Tuning a nanobody against isopentenyldiphosphate isomerase

The starting design is a 115-residue nanobody modelled against isopentenyldiphosphate isomerase from Peptococcus, possibly just one domain of the enzyme.

Target sequence: MELWELLDAAGSPTGELHRRGDALPQGRYHAIIGVWTLHRQLKRVLITRRAPEKIICPNRWENTGGSVIAGETAPQAAARELREETGLHSTPGDLIQVATIQNGQVFANCFINYTAQPPDSIVLQAEETVDYRWVSLAEIDAIIAAGHFAEPEIIQYRTCRPFLAQALQDL

Starting nanobody: EVQLVESGGGLVQTGDSLRLSCAASGSISGYNALAWFRQAPGKQRELVARVFNSGITDYADFAKVRFTISRDTAKQTVYLQMSSLRPEDTAVYYCAVHISLKDYWGQGTQVTVSS

The predicted pose of the binder on its target:
Amino acid sequence: MELWELLDAAGSPTGELHRRGDALPQGRYHAIIGVWTLHRQLKRVLITRRAPEKIICPNRWENTGGSVIAGETAPQAAARELREETGLHSTPGDLIQVATIQNGQVFANCFINYTAQPPDSIVLQAEETVDYRWVSLAEIDAIIAAGHFAEPEIIQYRTCRPFLAQALQDL
Amino acid sequence: EVQLVESGGGLVQTGDSLRLSCAASGSISGYNALAWFRQAPGKQRELVARVFNSGITDYADFAKVRFTISRDTAKQTVYLQMSSLRPEDTAVYYCAVHISLKDYWGQGTQVTVSS
């Protein structure tokens, strides 16, 4: 059973614990993370494809994401999700937060991660993801235009895109 | 904890109609999406129909004309009305609910359409 600490409208902790999968009370929010991993040698961004069995956005491409669990900071959650979803190792302090986006009852903490691990070392989380790619920003734009990118993550991507572009140029 | 139980499956003939029902125990009042999926023997589970909390619906191509998803919020029940059934509709049909980043699945109900 996964627990979340609920936030108020300002994004401040309320001390109230909530079970994932129960409907959120009105006026309550929860934190998620999103991570854009950039490969230092390829100068490309990691995307993964959601399993066809997912109710939301089946078969769509996205970045790494997940909930902040009660007792975690957002960087800790991001490092955990990277390990779980992709097999990538990251220290929370090395993740670079570039945005916080409120969307509905969610606060999304958006990060850039850098990796030099072999590009073929990705280990997908069974039953959740079925594919991965290292892509340019132009390729992400094309995937979005074709309707193959997860819709909730498009807003995150567009907010983060200037930061991703700069980070890729600086490699 | 949400549990989903499908009913209304069975053996029918080509051209028949059938209404599947899915009852939820535990609250689903804050759902993001309600859906029906199906899985024929040897095939991947595939979306049949989905309704978002907003009321927007989404149907697989094979279902667009012949099937209708609907909901009864007061009874916490979701329905799939299937018309003009064909042998290729033979499958286990699953009810599904997405709430706050979690997917809930029923155990499935068998629909068999004879020629």
């Amino acid at each position: 059973m996964e627990l979340w600490e609920l936030l108020d409208a300002a994004g401040s902790p309320t001390g109230e614990l909530h079970r994932r999968g129960d409907a959120l009370p009105q006026g309550r929010y929860h934190a998620i993370i999103g991570v854009w991993t950039l490969h230092r040698q390829l100068k490309r961004v990691l995307i993964t494809r959601r399993a066809p069995e997912k109710i939301i956005c089946p078969n769509r491409w996205e970045n790494t994401g997940g909930s902040v669990i009660a007792g975690e900071t957002a960087p800790q959650a991001a490092a955990r999700e990277l390990r779980e979803e992709t097999g990538l190792h990251s220290t929370p302090g090395d993740l670079i937060q570039v945005a916080t986006i409120q969307n509905g009852q969610v606060f999304a903490n958006c990060f850039i991660n850098y990796t030099a691990q072999p590009p073929d070392s990705i280990v997908l989380q069974a039953e959740e993801t079925v594919d991965y790619r290292w892509v340019s920003l132009a390729e992400i734009d094309a995937i979005i235009a074709a309707g193959h990118f997860a819709e909730p993550e498009i807003i995150q991507y567009r907010t983060c895109r200037p930061f991703l572009a700069q980070a890729l140029q600086d490699l | 904890e949400v549990q989903l139980v499908e009913s209304g499956g069975g053996l029918v003939q080509t051209g028949d109609s059938l209404r599947l029902s899915c009852a939820a125990s535990g609250s689903i009042s804050g759902y993001n999406a309600l859906a029906w999926f199906r899985q024929a023997p040897g095939k991947q589970r595939e979306l049949v129909a989905r309704v978002f909390n907003s009321g927007i619906t989404d149907y697989a191509d094979f279902a667009k004309v012949r099937f209708t998803i609907s909901r009864d919020t007061a009874k916490q029940t979701v329905y799939l009305q299937m018309s003009s059934l064909r042998p290729e509709d033979t499958a286990v049909y699953y009810c599904a609910v997405h709430i706050s980043l979690k997917d809930y699945w029923g155990q499935g109900t068998q629909v068999t359409v004879s020629s």

Residues are numbered sequentially along each chain, not by an antibody scheme. The nanobody leans mainly on CDR3 and holds two patches. Its F37, R50, A96, H98, D103 and W105 gather around the target loop bearing I55 and I56, while its residues 99 to 102 and Y104 lie along the target loop from R20 to A23, reaching toward target W4 and H30.

All structures and outcomes here are computed predictions, unverified by measurement. Each trial mutates the incumbent, the best nanobody so far, and is compared with it.

1. In the nanobody, CDR2 residue F52 only grazes target I56, while CDR3 residue D103 rests on target I55 and hydrogen-bonds to its backbone. How does F52Y+D103Q alter predicted recognition of the target? Recognition improves, and this variant becomes the incumbent. Y52 settles against I56, and Q103 keeps the hold on I55 while adding contact with target K54 and a bond to the backbone of target E53. A longer, neutral amide plausibly suits this acidic neighbour better than aspartate. The pose also shifts, costing the nanobody's S100 and L101 some contacts, so neither mutation can take sole credit.

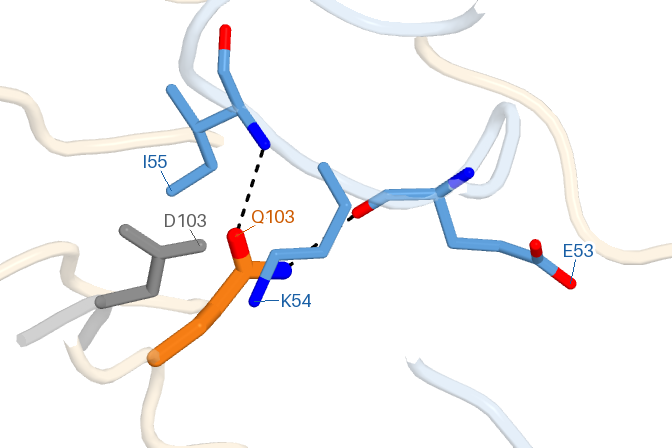
D103Q beside target E53, K54 and I55, with the old side chain gray, the new one orange and target residues blue. These views use one predicted model apiece and draw its polar contacts as dashes; the discussion ignores those that don't recur across predictions.

2. G30 in CDR1 shares a backbone hydrogen bond with target G21, and L101 in CDR3 touches target I32 and G66. Is G30S+L101Y predicted to bind less well than the incumbent? No, it should bind better, and both mutations are carried forward. S30 meets target A23, and the nanobody's S27 takes over the bond to G21. Y101 extends to target G65 and hydrogen-bonds to target E153. A flat ring with a polar tip seems suited to these glycine-bearing strands, though its share of the gain is unknown.

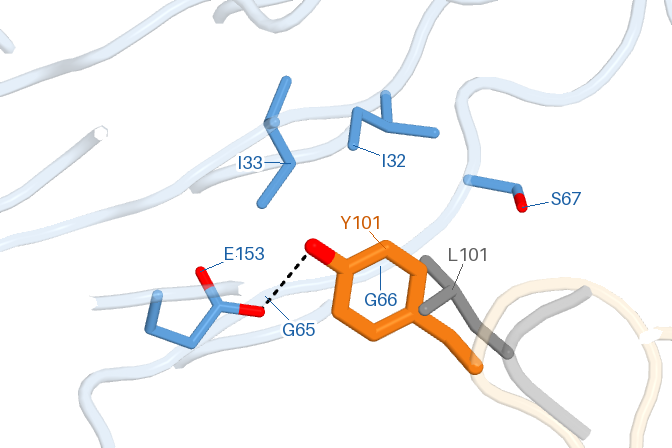
L101Y among target I32, G65, G66 and E153.

3. The nanobody's S30 lies against target A23, and its Y104 both touches and hydrogen-bonds to target R20. Would S30F+Y104W be expected to raise or lower binding? Lower it, most likely, so the incumbent stays. The new rings still meet A23 and R20, but W104 makes no hydrogen bond. The nanobody's S27 also loses its bond to target G21, and its I99 no longer leans on R20, suggesting that the added bulk unsettles the fit along this loop.

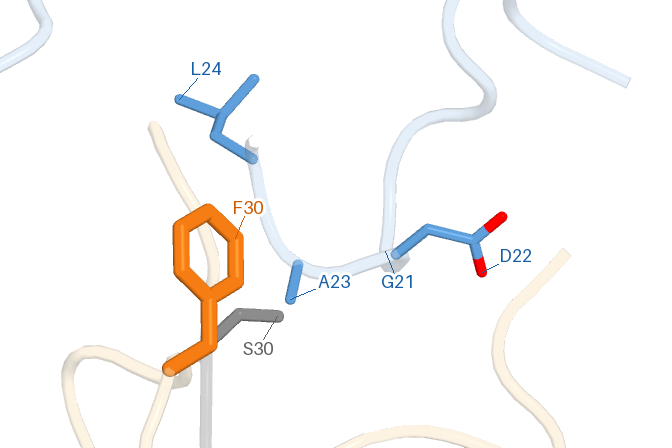
S30F next to the target loop from G21 to L24.

4. K102 in CDR3 forms a salt bridge with target E2 and lies against target R20 despite their like charges. Its neighbour Q103 holds the target stretch from E53 to I55. If K102T+Q103D were built, would it beat the incumbent at binding? Probably not; it is predicted to fall far short and is dropped. No reliable binding arrangement emerges. Threonine cannot make the salt bridge, and aspartate returns a negative charge to the vicinity of E53, so either could be responsible.

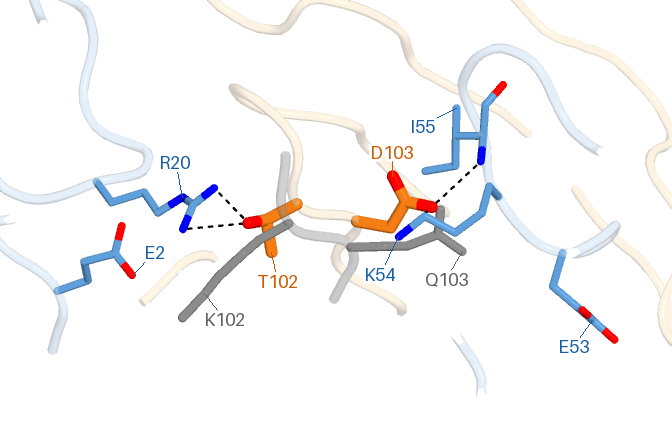
K102T and Q103D with target E2, R20 and E53 to I55.

5. V97 in CDR3 just brushes target I55, while nearby I99 rests on target R20 and G21 and bonds to R20 through its own backbone. In choosing what to keep, should we expect V97F+I99Q to bind worse than the incumbent? Yes, far worse, and it is set aside. F97 gains no real contact. Q99 keeps the backbone bond and adds one to G21, but loses the snug nonpolar fit, while the nanobody's S27, Y31 and Y104 lose contacts with the same loop. The extra bond apparently cannot make up for these losses.

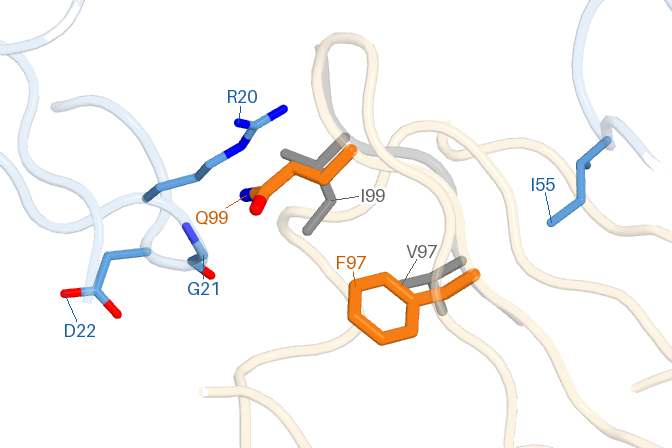
V97F and I99Q with target R20, G21, D22 and I55.

6. S30 in CDR1 touches target A23. S100 in CDR3 sits against target W4, bonds through its backbone to target R20 and S67, and also bonds to S67 through its side chain. True or false: S30G+S100D is predicted to weaken binding. True, and the incumbent stands. G30 regains its backbone bond to target G21 as CDR1 rearranges its contacts, but D100 keeps only the contact with W4. Losing the serine's hydrogen bonds is a plausible cause.

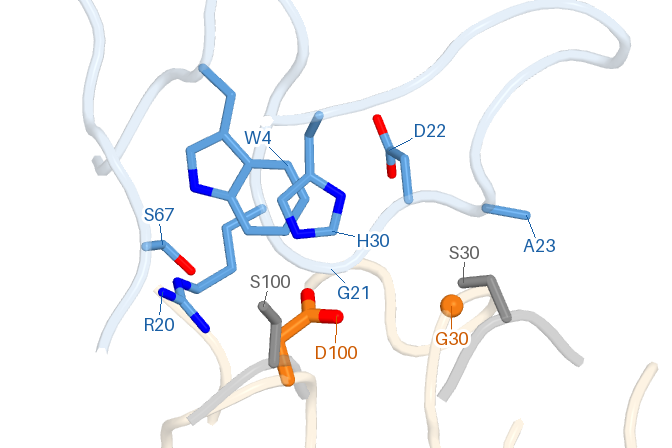
S30G and S100D with target W4, R20 to A23 and S67.

7. Within CDR3, A96 touches target I55, and I99 lies on target R20 and G21. How does A96P+I99V alter predicted recognition? It is essentially unchanged, and the incumbent is kept. P96 still meets I55, although the nanobody's F37 and H98 no longer do. V99 gives up G21 but keeps both its contact and its backbone bond with R20, so a slightly smaller branched side chain seems adequate here.

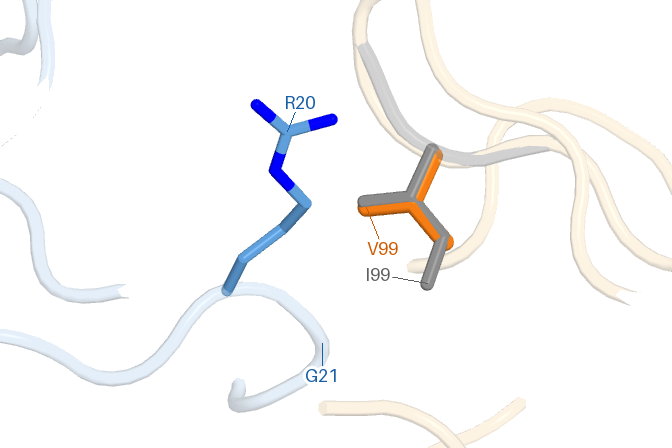
I99V beside target R20 and G21.

8. In CDR1, S27 shares a backbone hydrogen bond with target G21, and L34 only skims target I55. Should S27Y+L34G bind less well than the incumbent? Yes, less well by the prediction, so it is not retained. Y27 rests on target D22 in place of the bond to G21, and the nanobody's S30, Y31 and A33 each lose a contact. The large ring may displace CDR1, or the glycine may strip away support beneath the loop.

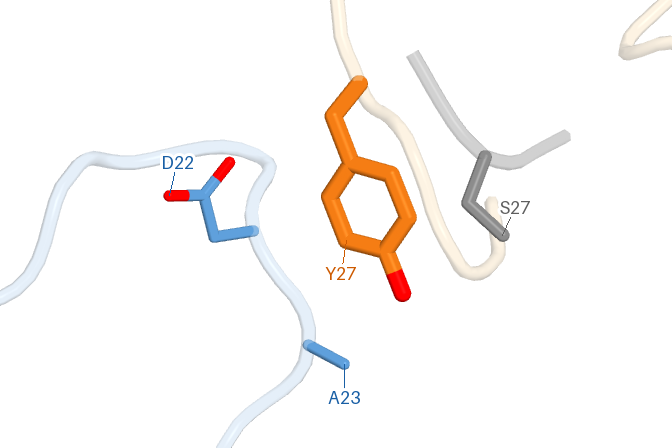
S27Y near target D22 and A23, with the old binder laid onto the new pose.

9. A33 in CDR1 nestles against target I55 and I56, while S100 in CDR3 sits by target W4 and bonds to target R20 and S67. Would A33Y+S100M be expected to raise or lower binding? Lower it sharply, most likely, and the variant is discarded. The model cannot place it on the target with any certainty. Both mutations put large side chains where small ones fit closely, so crowding is a reasonable guess.

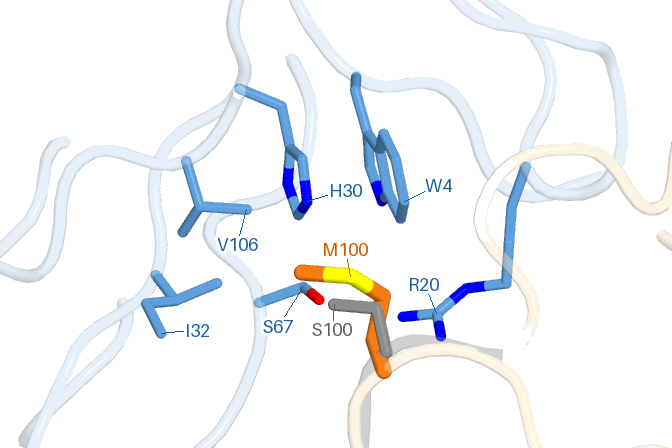
S100M among target W4, R20, H30, I32 and S67, with the variant laid onto the earlier design's pose.

10. The nanobody's S100 bonds to target R20 and S67, and its Q103 to the backbone of target E53 and I55. Were S100Q+Q103D made, would it outdo the incumbent at binding? Probably not; it is predicted to fall well behind, and the incumbent remains. Its position on the target is uncertain. Glutamine may be too long for the serine's niche, and aspartate too short to span the bonds that Q103 makes.

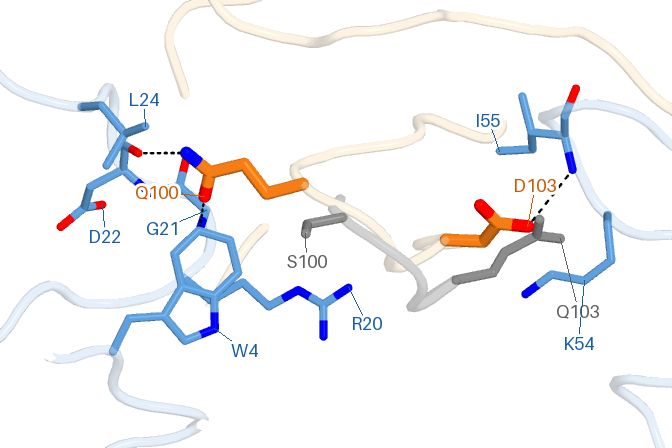
S100Q and Q103D with target W4, R20, G21, K54 and I55.

11. R50 in CDR2 lies against target I55 and hydrogen-bonds to its backbone, while K102 in CDR3 pairs with target E2. Should we expect R50W+K102D to bind worse than the incumbent? Yes, much worse, so it is not kept. No dependable complex is modelled. Rigid tryptophan is unlikely to reproduce arginine's flexible reach, and aspartate would turn the attraction to E2 into repulsion, though neither effect is isolated.

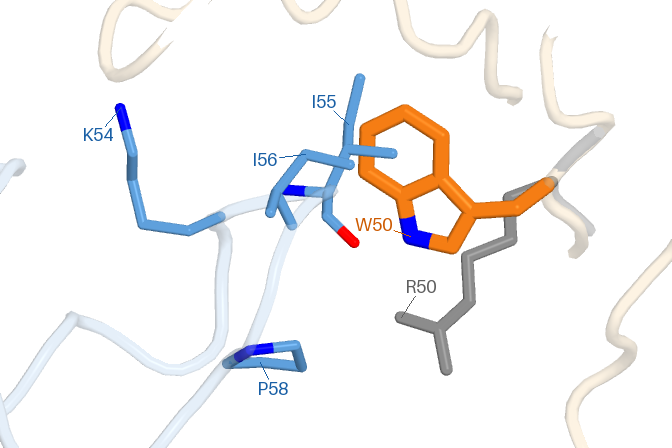
R50W by target K54, I55, I56 and P58, with the variant laid onto the earlier design's pose.

12. In CDR3, I99 fits against target R20 and G21, and Q103 bonds to the backbone of target E53 and I55. True or false: I99W+Q103M is predicted to make a weaker binder. True, far weaker, and the incumbent holds. The variant finds no convincing seat on the target. Methionine has roughly glutamine's length but lacks its hydrogen-bonding amide, and tryptophan may overfill the space beside R20.

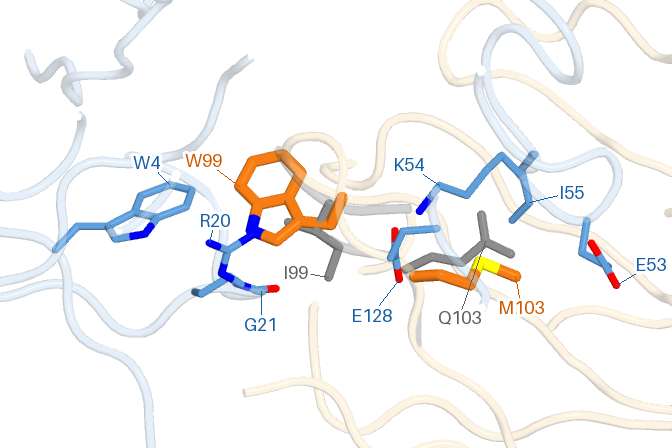
I99W and Q103M with target R20, G21 and E53 to I55, with the variant laid onto the earlier design's pose.

13. The nanobody's Y101 covers target I32, G65 and G66 and bonds to target E153, while its Q103 grips target E53 to I55. How does Y101L+Q103D alter predicted recognition? Recognition worsens greatly, and the variant is dropped, with no trustworthy placement to inspect. Both positions return to their starting residues, which suggests that at least one of these earlier CDR3 changes matters, and that the retained S30 and Y52 are not enough.

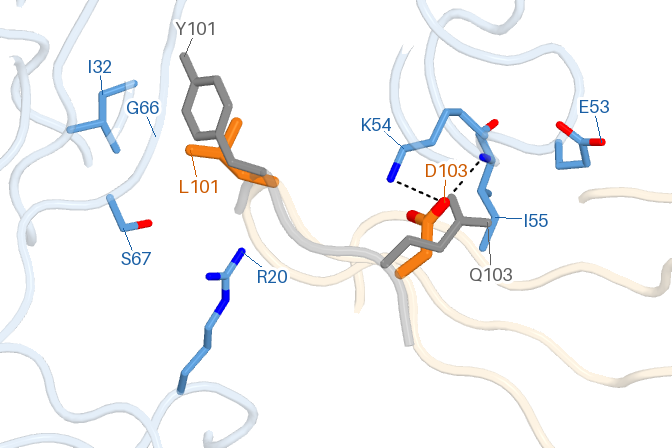
Y101L and Q103D with target I32, G66 and E53 to I55.

14. S30 in CDR1 touches target A23, and K102 in CDR3 pairs with target E2 while lying along target R20. Is S30W+K102H predicted to bind less well than the incumbent? Yes, far less well, and it goes no further. W30 spreads across target G21 to L24 and bonds to the backbone of D22. However, H102 makes no salt bridge, and the nanobody's I99 and S100 lose their backbone bonds to R20. Broader CDR1 contact seems a poor trade for these CDR3 anchors.

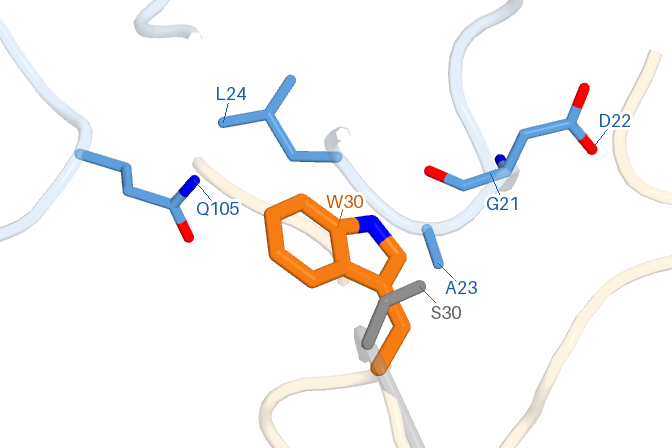
S30W along target G21, D22, A23 and L24.

15. In CDR1, Y31 rests on target G21, and N32 has no lasting contact with the target. Would Y31F+N32E be expected to raise or lower binding? Raise it, most likely, and this variant becomes the incumbent. F31 rests on G21 just as the tyrosine did, and E32 likewise makes no steady contact. The contacts do not explain the gain.

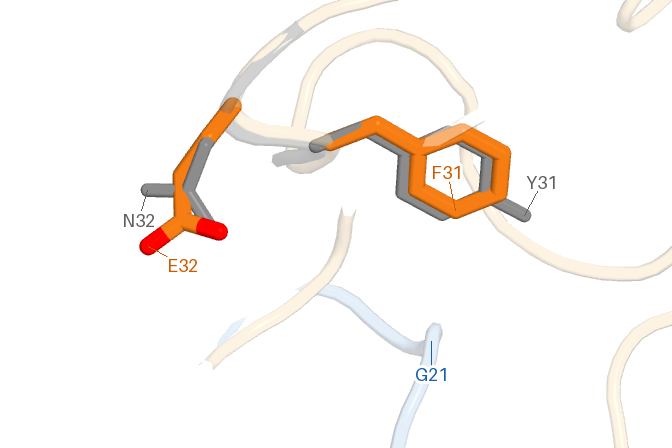
Y31F and N32E with target G21.

16. The nanobody's S27 shares a backbone bond with target G21, and its S100 touches target W4 and bonds to target R20 and S67. If S27A+S100N were built, would it beat the incumbent at binding? Probably not; it is expected to fall far short and is set aside. A27 only grazes the target loop. N100 keeps W4 and R20 but exchanges S67 for the backbone of target D22, while the nanobody's F31, A33 and R50 lose contacts. As with aspartate, the loss of S67 hints that serine fits here particularly well.

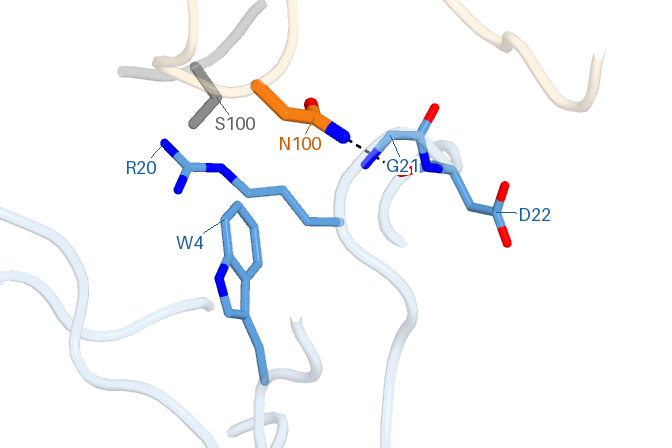
S100N with target W4, R20, G21 and D22, with the old binder laid onto the new pose.

17. L34 in CDR1 makes only glancing contact with target I55, while I99 in CDR3 lies on target R20 and G21 and bonds to R20 through its backbone. Should we expect L34V+I99V to bind worse than the incumbent? No, about the same, and the incumbent is kept. V34 has no steady target contact, V99 retains only its nonpolar contact with R20, and the nanobody's A33 slips off target I56. These conservative trims appear to be tolerated.

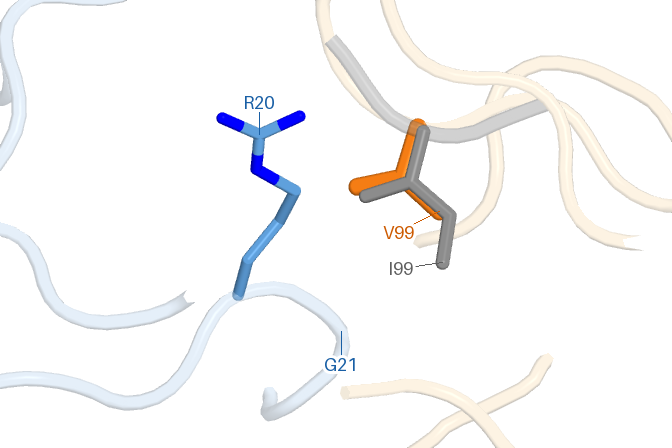
I99V alongside target R20 and G21.

The best design overall comes from trial 15. It carries G30S+Y31F+N32E+F52Y+L101Y+D103Q, has a confidently modelled interface, and is predicted to bind far better than the start.

Final nanobody: EVQLVESGGGLVQTGDSLRLSCAASGSISSFEALAWFRQAPGKQRELVARVYNSGITDYADFAKVRFTISRDTAKQTVYLQMSSLRPEDTAVYYCAVHISYKQYWGQGTQVTVSS

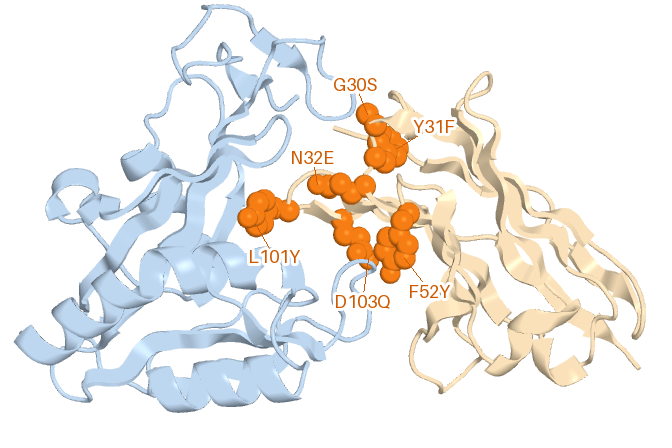
The final complex, with the target pale blue, the binder pale orange and side chains that differ from the start as orange spheres.

The predictions favor a binder that holds both target loops, although every mutation came in a pair, so individual preferences remain inferences. Around target I55 and I56, they favor a cradle of small and aromatic nanobody residues, including A33, A35, F37, Y52, A96 and H98. The nanobody's R50 and Q103 supply long polar side chains that bond to the target backbone, and its framework R45 pairs with target E53.

Around target R20 and G21, CDR3 carries most of the interface. The predictions favor isoleucine or valine at 99, serine at 100 for target S67, lysine at 102 for target E2, and tyrosine at 104 against R20. Tyrosine at 101 covers target I32, G65 and G66, though its bond to target E153 is not evident in the final model. CDR1 does best with serines at 27 and 30 and the F31 and E32 pair.

The changes to avoid, on these predictions, are bulky rings at nanobody positions 27, 30, 33 or 99, anything larger than serine at 100, and loss of the positive charge at 102 or the amide at 103. New contacts did not help when they came at the expense of the CDR3 hydrogen bonds to target R20 and S67.